# Nanobody design against a spore coat protein U domain-containing protein

Target, from an unclassified Endozoicomonas (possibly one domain of the protein): MQLFALEDITFNTAATGDLKGSTPSCVDSNVERYEVSLDTANEFKLAAGSAPAADGIPYTLTYSQKGLTDLVWGAWGSGHLGPGVAAGDFSIDGPIGGKTCSPALDSKITVDIKEADYTGKATGSYSDTVTVVVSSK

Starting nanobody (VHH): QVQLQESGGGLVQAGGSLRLSCKASGITISDSWMTWYRQAPGKERELVALITTSGSTNTVDSVKGRFTISRDNVQNTVYLEMNNLKPEDTAVYYCNADPLDEPDEYWGQGTQVTVSS

Folding the sequences together gives this model.
């Protein structure tokens, strides 16, 4: 089982309101159905350089396929799926084991950052790293 | 600027056929989930048919076997072929695009389909 097409998501700090960004993804697998887990290096917070993670900007991640219910991950206590929790019953879009993910992409990962969560944070470059794991069902 | 322009609607008698078109600009339809919706007066907008980036299609049971979604990636255009039309198919038909590399989705202005008895 192999995951393709993920790209970095970057935001312009001059924007206002809630921030959303997306990257396409694609799964090739020898089985039809799969689960997803999302985890991050800074526990679903964007961090500035060497600053402590507690001073970071919280965010959520959504994994989507058309026609299926979106699943949302966040920090523990957020009300969403917790870090690294495997969930979902997603389907590959195309032939099992022979799927070509270029150009056919079948899923989307969306970052959502609330305006209230970045307002008043210190000026700087904020980042995090997402780990995506796909596993057969 | 993303634009979706529907066309091909009109008045047709029951049992007739129409082919709707949705021409897209500002996005690539092969990188998007493309969907036809319809809305009858006083009703909520409902999904009719979708086509995925791989070209897989799905239609709702009420139109299965009568409506076919397809696309032409060169023309950047999605189609809805509607056969054996019934008065209950009367609605405004909307094209929807949901690009996989963006969080937003886009809507056309709609095209009226009227099926008379």
């Amino acid at each position: 089982m192999q995951l393709f097409a993920l790209e970095d998501i970057t935001f312009n700090t001059a924007a206002t309101g809630d921030l959303k960004g997306s990257t396409p993804s694609c799964v090739d697998s020898n089985v039809e159905r799969y689960e997803v887990s999302l985890d991050t290096a800074n526990e679903f917070k964007l961090a500035a350089g060497s600053a402590p993670a507690a001073d970071g900007i919280p965010y959520t991640l959504t994994y989507s396929q058309k026609g299926l219910t979106d699943l949302v991950w966040g920090a523990w206590g957020s009300g969403h799926l917790g870090p690294g929790v495997a969930a979902g019953d997603f389907s590959i879009d195309g032939p099992i084991g022979g799927k070509t993910c270029s150009p056919a992409l079948d899923s989307k990962i969306t970052v959502d950052i609330k305006e209230a969560d970045y307002t008043g944070k210190a000026t700087g470059s904020y980042s995090d790293t997402v780990t995506v794991v796909v596993s057969s069902k | 600027q993303v634009q979706l322009q529907e066309s091909g609607g009109g008045l047709v008698q029951a049992g007739g056929s129409l082919r709707l078109s949705c021409k897209a600009s500002g996005i690539t339809i092969s990188d998007s989930w493309m969907t036809w919706y319809r809305q009858a007066p006083g009703k909520e907008r409902e999904l009719v048919a979708l086509i995925t980036t791989s070209g897989s299609t799905n239609t709702v049971d009420s139109v299965k076997g009568r409506f076919t979604i397809s696309r032409d990636n060169v023309q950047n255009t999605v189609y809805l072929e509607m056969n054996n039309l019934k008065p209950e198919d009367t609605a405004v038909y909307y094209c929807n695009a949901d690009p996989l590399d963006e969080p937003d989705e886009y809507w056309g202005q709609g095209t009226q389909v009227t099926v008379s008895s």

The target site combined strand residues (Lys20 to Pro24, Cys26, Ser64, Asp106 to Lys108, and Thr110) with loop residues (Gln65 to Gly67, Ile92, Asp93, Thr100, Cys101, Ala104 and Leu105). Numbering ran sequentially along each chain, with no antibody scheme.

All structures and outcomes here were computed predictions, and none was measured in an experiment. Each design made replacements in the current lead and was compared with it. The first lead was the starting nanobody, which the model could not place confidently on the target.

## Design 1

Replacing Leu100 with Asn in the binder's CDR3 was expected to hurt. A hydrophobic side chain became a polar amide, but neither version had a reliable pose, so no contact could explain the result.

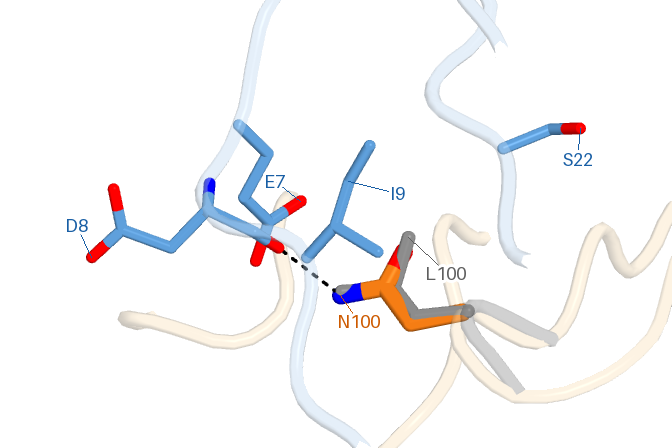
Leu100 to Asn near target Glu7, Asp8, Ile9 and Ser22, with the old binder laid onto the new pose (old side chain gray, new orange, target blue). Each close-up shows one of several predicted models, with close polar atoms joined by dashes; only those that persist from model to model count as bonds in the text.

## Design 2

Changing binder Ser56 to Ile in CDR2 and Pro99 to Glu in CDR3 gave a design that ranked lower. One loop lost a hydroxyl, and the other traded a rigid residue for a negative charge. The placement remained uncertain.

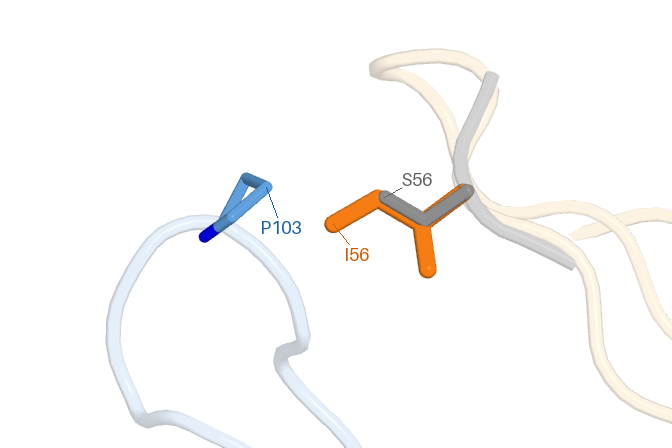
Ser56 to Ile near target Pro103, with the old binder laid onto the new pose.

## Design 3

With Thr53 to Tyr in CDR2, plus Leu100 to Ile and Glu102 to Leu in CDR3, the binder was less likely to bind, by the model. The added aromatic and hydrophobic surface produced no dependable interface.

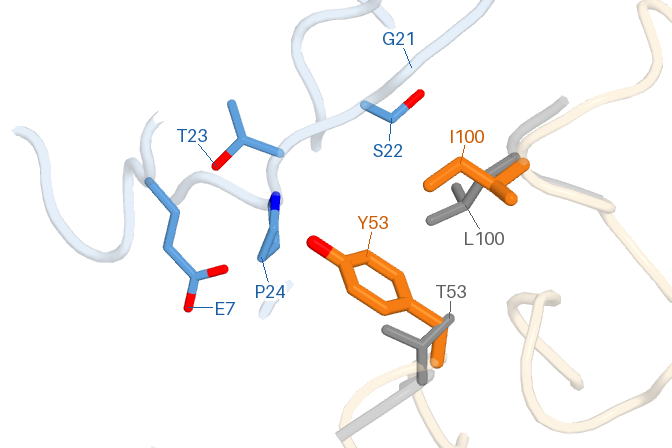
Leu100 to Ile and Thr53 to Tyr with target Glu7 and Gly21 to Pro24, the old binder laid onto the new pose.

## Design 4

Replacements in all three binder loops, Trp33 to Arg, Ser54 to Tyr and Glu105 to Trp, were predicted to destabilize the complex. CDR1 lost an aromatic ring while CDR2 and CDR3 each gained one. With no trustworthy pose, the cause stayed unknown.

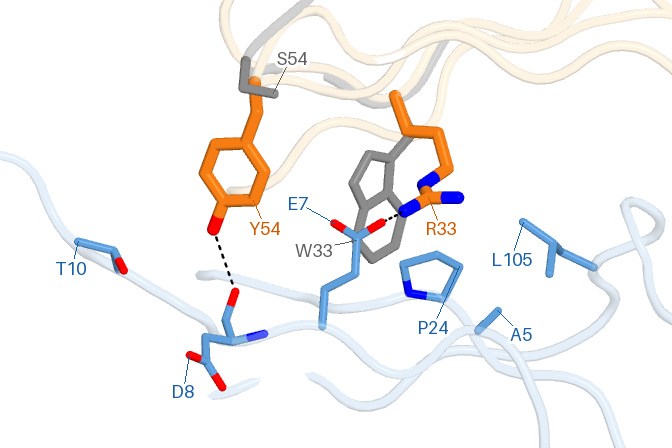
Trp33 to Arg and Ser54 to Tyr with target Ala5, Glu7, Asp8, Thr10, Pro24 and Leu105, the old binder laid onto the new pose.

## Design 5

Binder Leu50 to Met in CDR2, combined with Pro99 to Ser and Pro103 to Asp in CDR3, ranked below the current lead. Removing both prolines may have loosened CDR3, though there were no reliable contacts to support that idea.

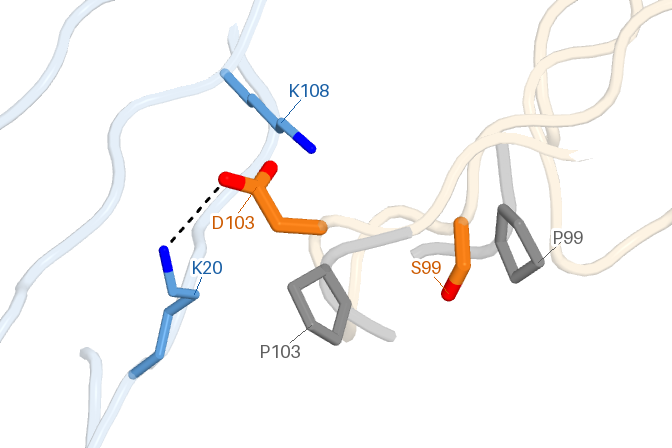
Pro103 to Asp and Pro99 to Ser near target Lys20 and Lys108, with the old binder laid onto the new pose.

## Design 6

Two conservative binder replacements, Thr53 to Ser and Leu100 to Ile, were expected to hurt. They kept the hydroxyl and the hydrophobic character, respectively, and the binder still had no clear position on the target.

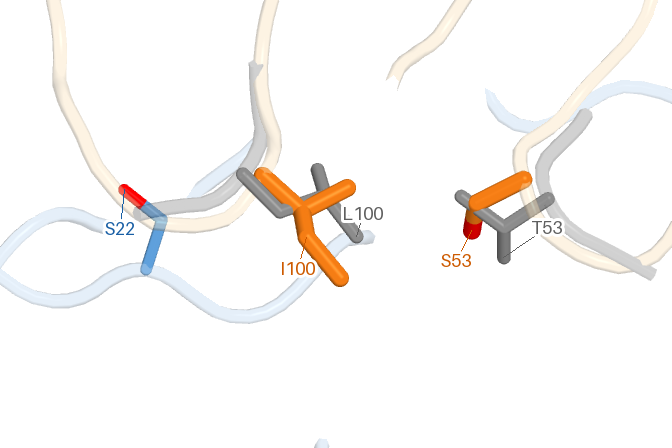
Leu100 to Ile and Thr53 to Ser with target Ser22, the old binder laid onto the new pose.

## Design 7

Binder Ser54 to Lys in CDR2, with Asn96 to Gln and Asp101 to Ser in CDR3, made the nanobody more likely to bind, by the model. All three were carried forward in the new lead.

A confident pose appeared for the first time. Lys54 formed a salt bridge with target Asp106, hydrogen-bonded to the side chain and backbone of target Thr100, and lay against target Asp93, Thr100, Ala104 and Asp106. A long, positive side chain plausibly suited this patch with its two acids. Binder Ser101 rested on target Pro24, while Gln96 only grazed target Lys66. Lys54 had the richest contacts, but the gain could not be assigned to any one replacement.

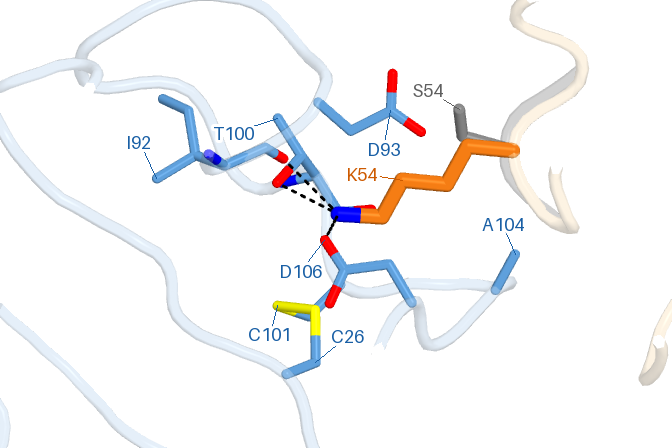
Ser54 to Lys among target Cys26, Ile92, Asp93, Thr100, Cys101, Ala104 and Asp106.

## Design 8

Changing binder Thr53 to Arg and Pro103 to Ser was predicted to destabilize the complex severely. In the current lead, Thr53 hydrogen-bonded to the backbone of target Leu105, and Pro103 sat against target Lys20 and Gly21. The variant could no longer be placed reliably. Arginine may have been too long for the first role, or serine too flexible for the second.

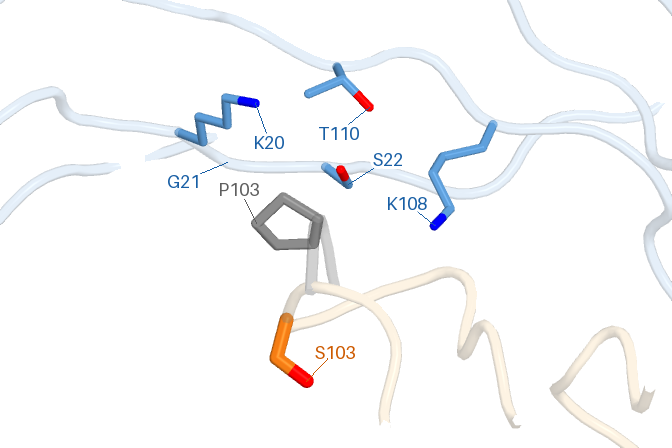
Pro103 to Ser near target Lys20 to Ser22, Lys108 and Thr110, with the variant laid onto the earlier design's pose.

## Design 9

On its own, binder Thr53 to Val ranked lower. Valine has nearly the shape of threonine, with a methyl in place of the hydroxyl, so it could not keep the side-chain hydrogen bond to the backbone of target Leu105. The pose became uncertain, suggesting that this bond helped position CDR2.

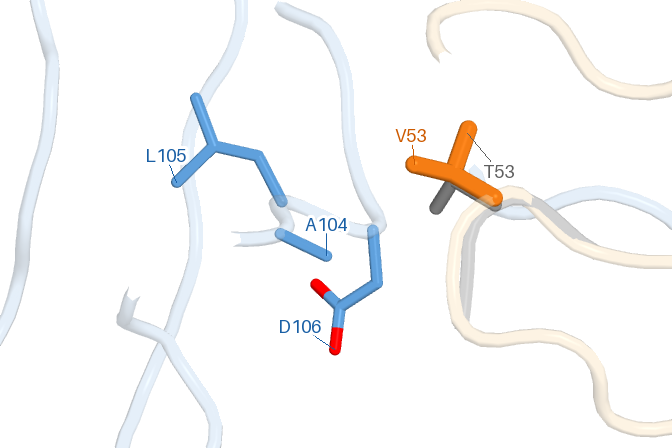
Thr53 to Val beside target Ala104, Leu105 and Asp106.

## Design 10

Binder Leu50 to Tyr and Thr52 to Ser, both in CDR2, were together predicted to stabilize the complex, and the pair entered the current lead.

Leu50 had touched only target Lys66, whereas Tyr50 covered Gly67 as well. A flat ring can lie along a lysine's hydrocarbon stem and come close to the backbone at a glycine, which may explain the gain. Ser52 kept the hydrogen bond that Thr52 had made to target Asp93.

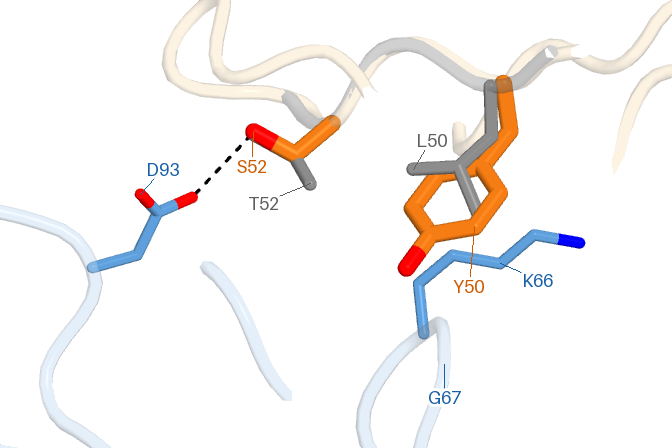
Leu50 to Tyr and Thr52 to Ser with target Lys66, Gly67 and Asp93.

## Design 11

Reverting binder Tyr50 to Leu, while keeping Ser52, ranked far lower. The ring's contact with target Lys66 and Gly67 was gone, and so was any confident pose. Leucine had supported a pose alongside Thr52, so tyrosine appeared to have driven the previous gain, and Ser52 may even have been a liability without it.

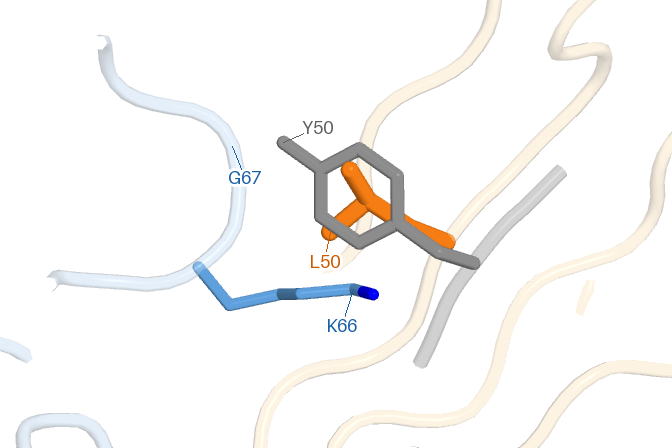
Tyr50 to Leu beside target Lys66 and Gly67.

## Design 12

With Thr53 to Leu and Lys54 to Glu, the binder was much less likely to bind, by the model. Leucine had no hydroxyl to offer the backbone of target Leu105. Glutamate put a negative charge where lysine had lain against target Asp93 and paired with Asp106, probably turning attraction into repulsion. Either could have accounted for the loss of a settled pose.

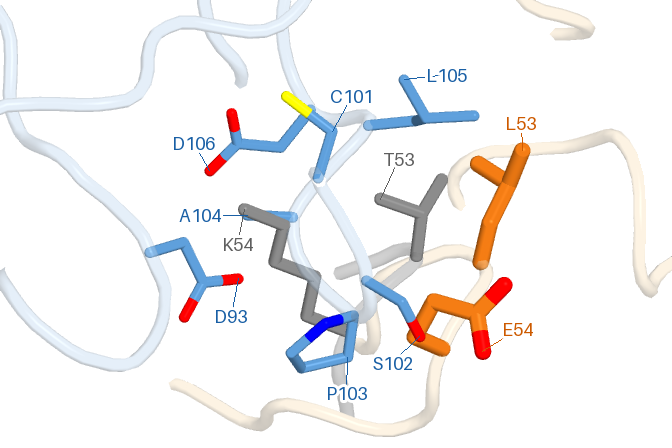
Lys54 to Glu and Thr53 to Leu with target Asp93 and Cys101 to Asp106.

## Design 13

The single replacement of binder Leu100 with Thr was expected to hurt badly. Leucine had nestled against target Pro24 and the stretch from Leu105 to Lys108. The binder now took a different pose, in which the backbone of Thr100 hydrogen-bonded to target Ser22. The smaller, more polar side chain probably could not fill the space that leucine had occupied, and the new bonds did not compensate.

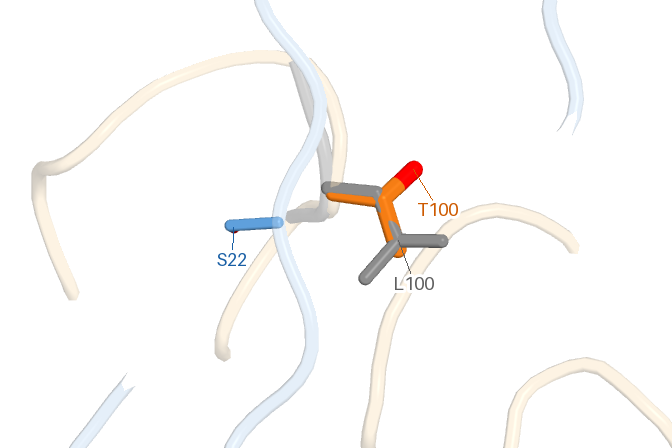
Leu100 to Thr near target Ser22, with the old binder laid onto the new pose.

## Design 14

Binder Tyr50 to Arg, Asp98 to Pro and Pro103 to Leu together ranked far below the current lead. They removed the ring on target Lys66 and Gly67, a salt bridge from Asp98 to target Lys108, and the proline against target Lys20 and Gly21. Arg50 may also have been repelled by Lys66. No reliable pose remained, and the three effects could not be separated.

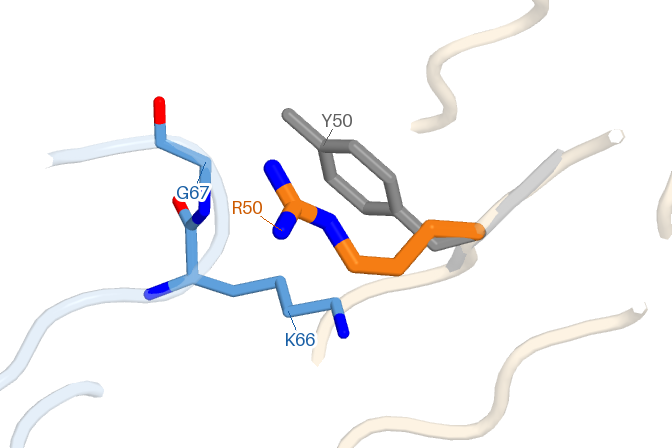
Tyr50 to Arg near target Lys66 and Gly67, with the variant laid onto the earlier design's pose.

## Design 15

A large destabilization was predicted for binder Tyr50 to Leu, Lys54 to Ser and Asn58 to Asp, all in CDR2. The model again failed to place the binder with confidence. Serine lacked the reach and charge for the salt bridge to target Asp106, while Asn58 had made no consistent contact. Since Leu50 alone had already caused a large drop, this design said little about the other two positions.

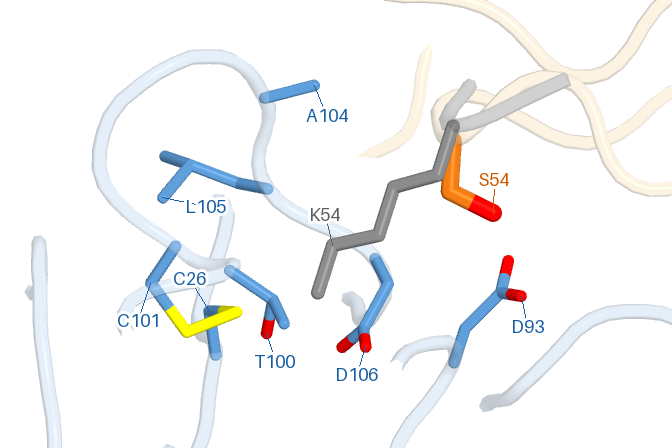
Lys54 to Ser near target Cys26, Asp93, Thr100, Cys101 and Ala104 to Asp106, with the variant laid onto the earlier design's pose.

## Design 16

Replacing binder Ser52 with Arg made the nanobody much more likely to bind, by the model, and this design became the current lead.

Serine had hydrogen-bonded to target Asp93. Arginine instead lay against target Lys66 and hydrogen-bonded to its backbone, with no salt bridge to Asp93 seen. Its length and hydrogen-bond donors apparently let it reinforce the patch that Tyr50 already covered. Nearby, binder Lys54 gained a hydrogen bond to the backbone of target Ile92, so some of the benefit may have come from a better-seated CDR2.

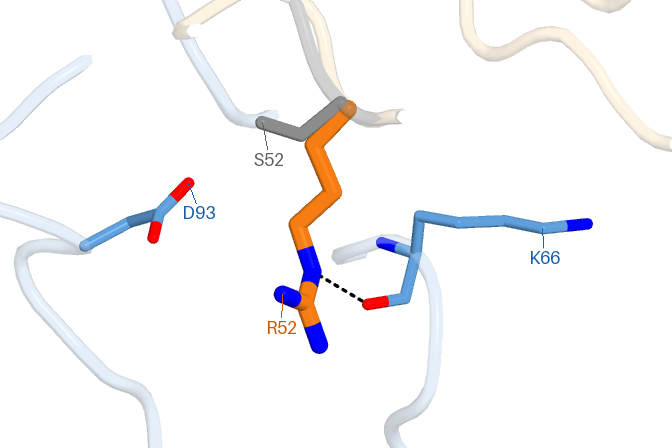
Ser52 to Arg with target Lys66 and Asp93.

## Design 17

Binder Arg52 to Asn, Lys54 to Ser and Pro103 to Leu were expected to hurt greatly. The shorter CDR2 side chains probably could not reach the backbones of target Lys66 and Ile92, and the positive partner for target Asp106 was gone. CDR3 also lost the proline that met target Lys20 and Gly21. The pose was no longer dependable, and no single replacement could be blamed.

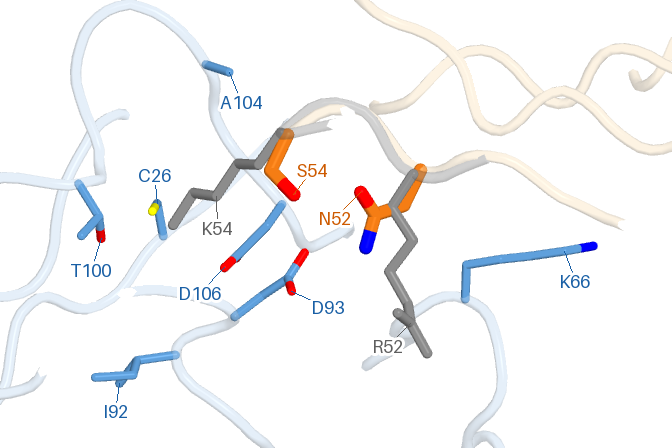
Lys54 to Ser and Arg52 to Asn near target Cys26, Lys66, Ile92, Asp93, Thr100, Ala104 and Asp106, with the variant laid onto the earlier design's pose.

## Design 18

Returning binder Arg52 to the original Thr ranked lower. Threonine restored the hydrogen bond to target Asp93 but gave up the contacts with target Lys66. Binder Lys54 switched its backbone partner from target Ile92 to Asp93, and lost packing and a hydrogen bond with target Thr100. Position 52 thus seemed to matter both directly and through its effect on Lys54.

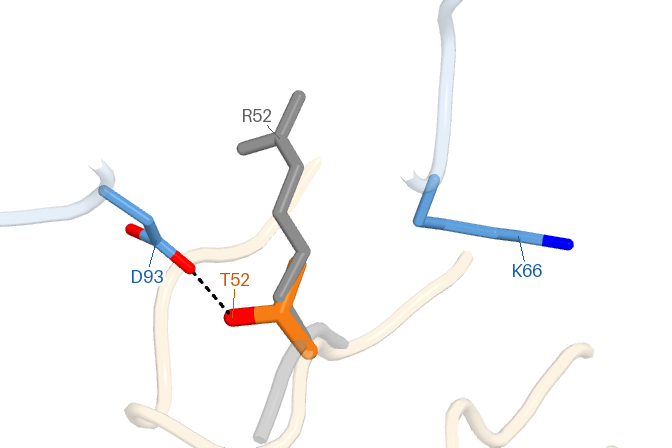
Arg52 to Thr with target Lys66 and Asp93.

## The best design and what the target favored

Design 16 was the best overall, ranking far above the start with a confidently predicted interface. It carried Leu50 to Tyr, Thr52 to Arg, Ser54 to Lys, Asn96 to Gln and Asp101 to Ser.

Final nanobody: QVQLQESGGGLVQAGGSLRLSCKASGITISDSWMTWYRQAPGKERELVAYIRTKGSTNTVDSVKGRFTISRDNVQNTVYLEMNNLKPEDTAVYYCQADPLSEPDEYWGQGTQVTVSS

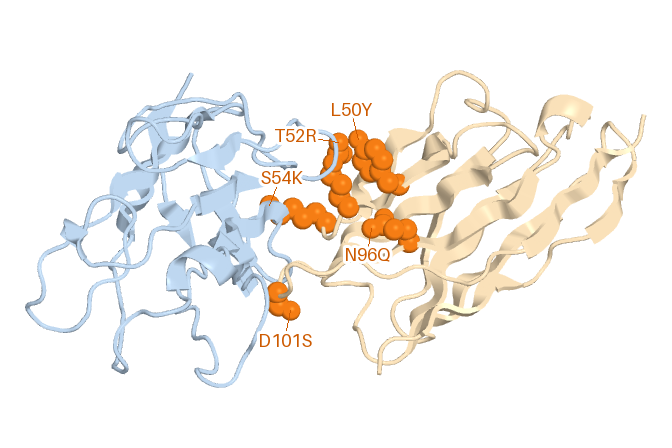
The whole final complex, with the target pale blue, the binder pale orange and side chains that differ from the start as orange spheres.

Around target Lys66, the predictions favored an aromatic ring at binder position 50 and a long hydrogen-bond donor at 52, supplied by Tyr and Arg. Single replacements supported both. In CDR1, Trp33 lay across target Ser64 to Lys66, Ser107 and Lys108, and Thr35 hydrogen-bonded to Lys66, though neither was tested alone.

Along the rest of CDR2, the model favored the hydroxyl of Thr53 for the backbone of target Leu105. It also appeared to favor a long, positive Lys54 between target Asp93 and Asp106, although that position only ever changed alongside others. Binder Ser56 added a hydrogen bond to Asp93.

In CDR3, the predictions favored hydrophobic Leu100 against target Pro24 and Leu105 to Ser107. Target Lys108 was held by a salt bridge from binder Asp98 and by hydrogen bonds from the backbones of Pro99 and Glu102, while binder Pro103 rested on target Lys20 and Gly21.

The clearest things to avoid, by the model, were Leu in place of the ring at binder position 50, a short side chain at 52, loss of the hydroxyl at 53 and a small polar residue at 100. On the weaker evidence of combined replacements, the predictions also disfavored an acidic or short residue at 54 and the removal of Asp98 or Pro103.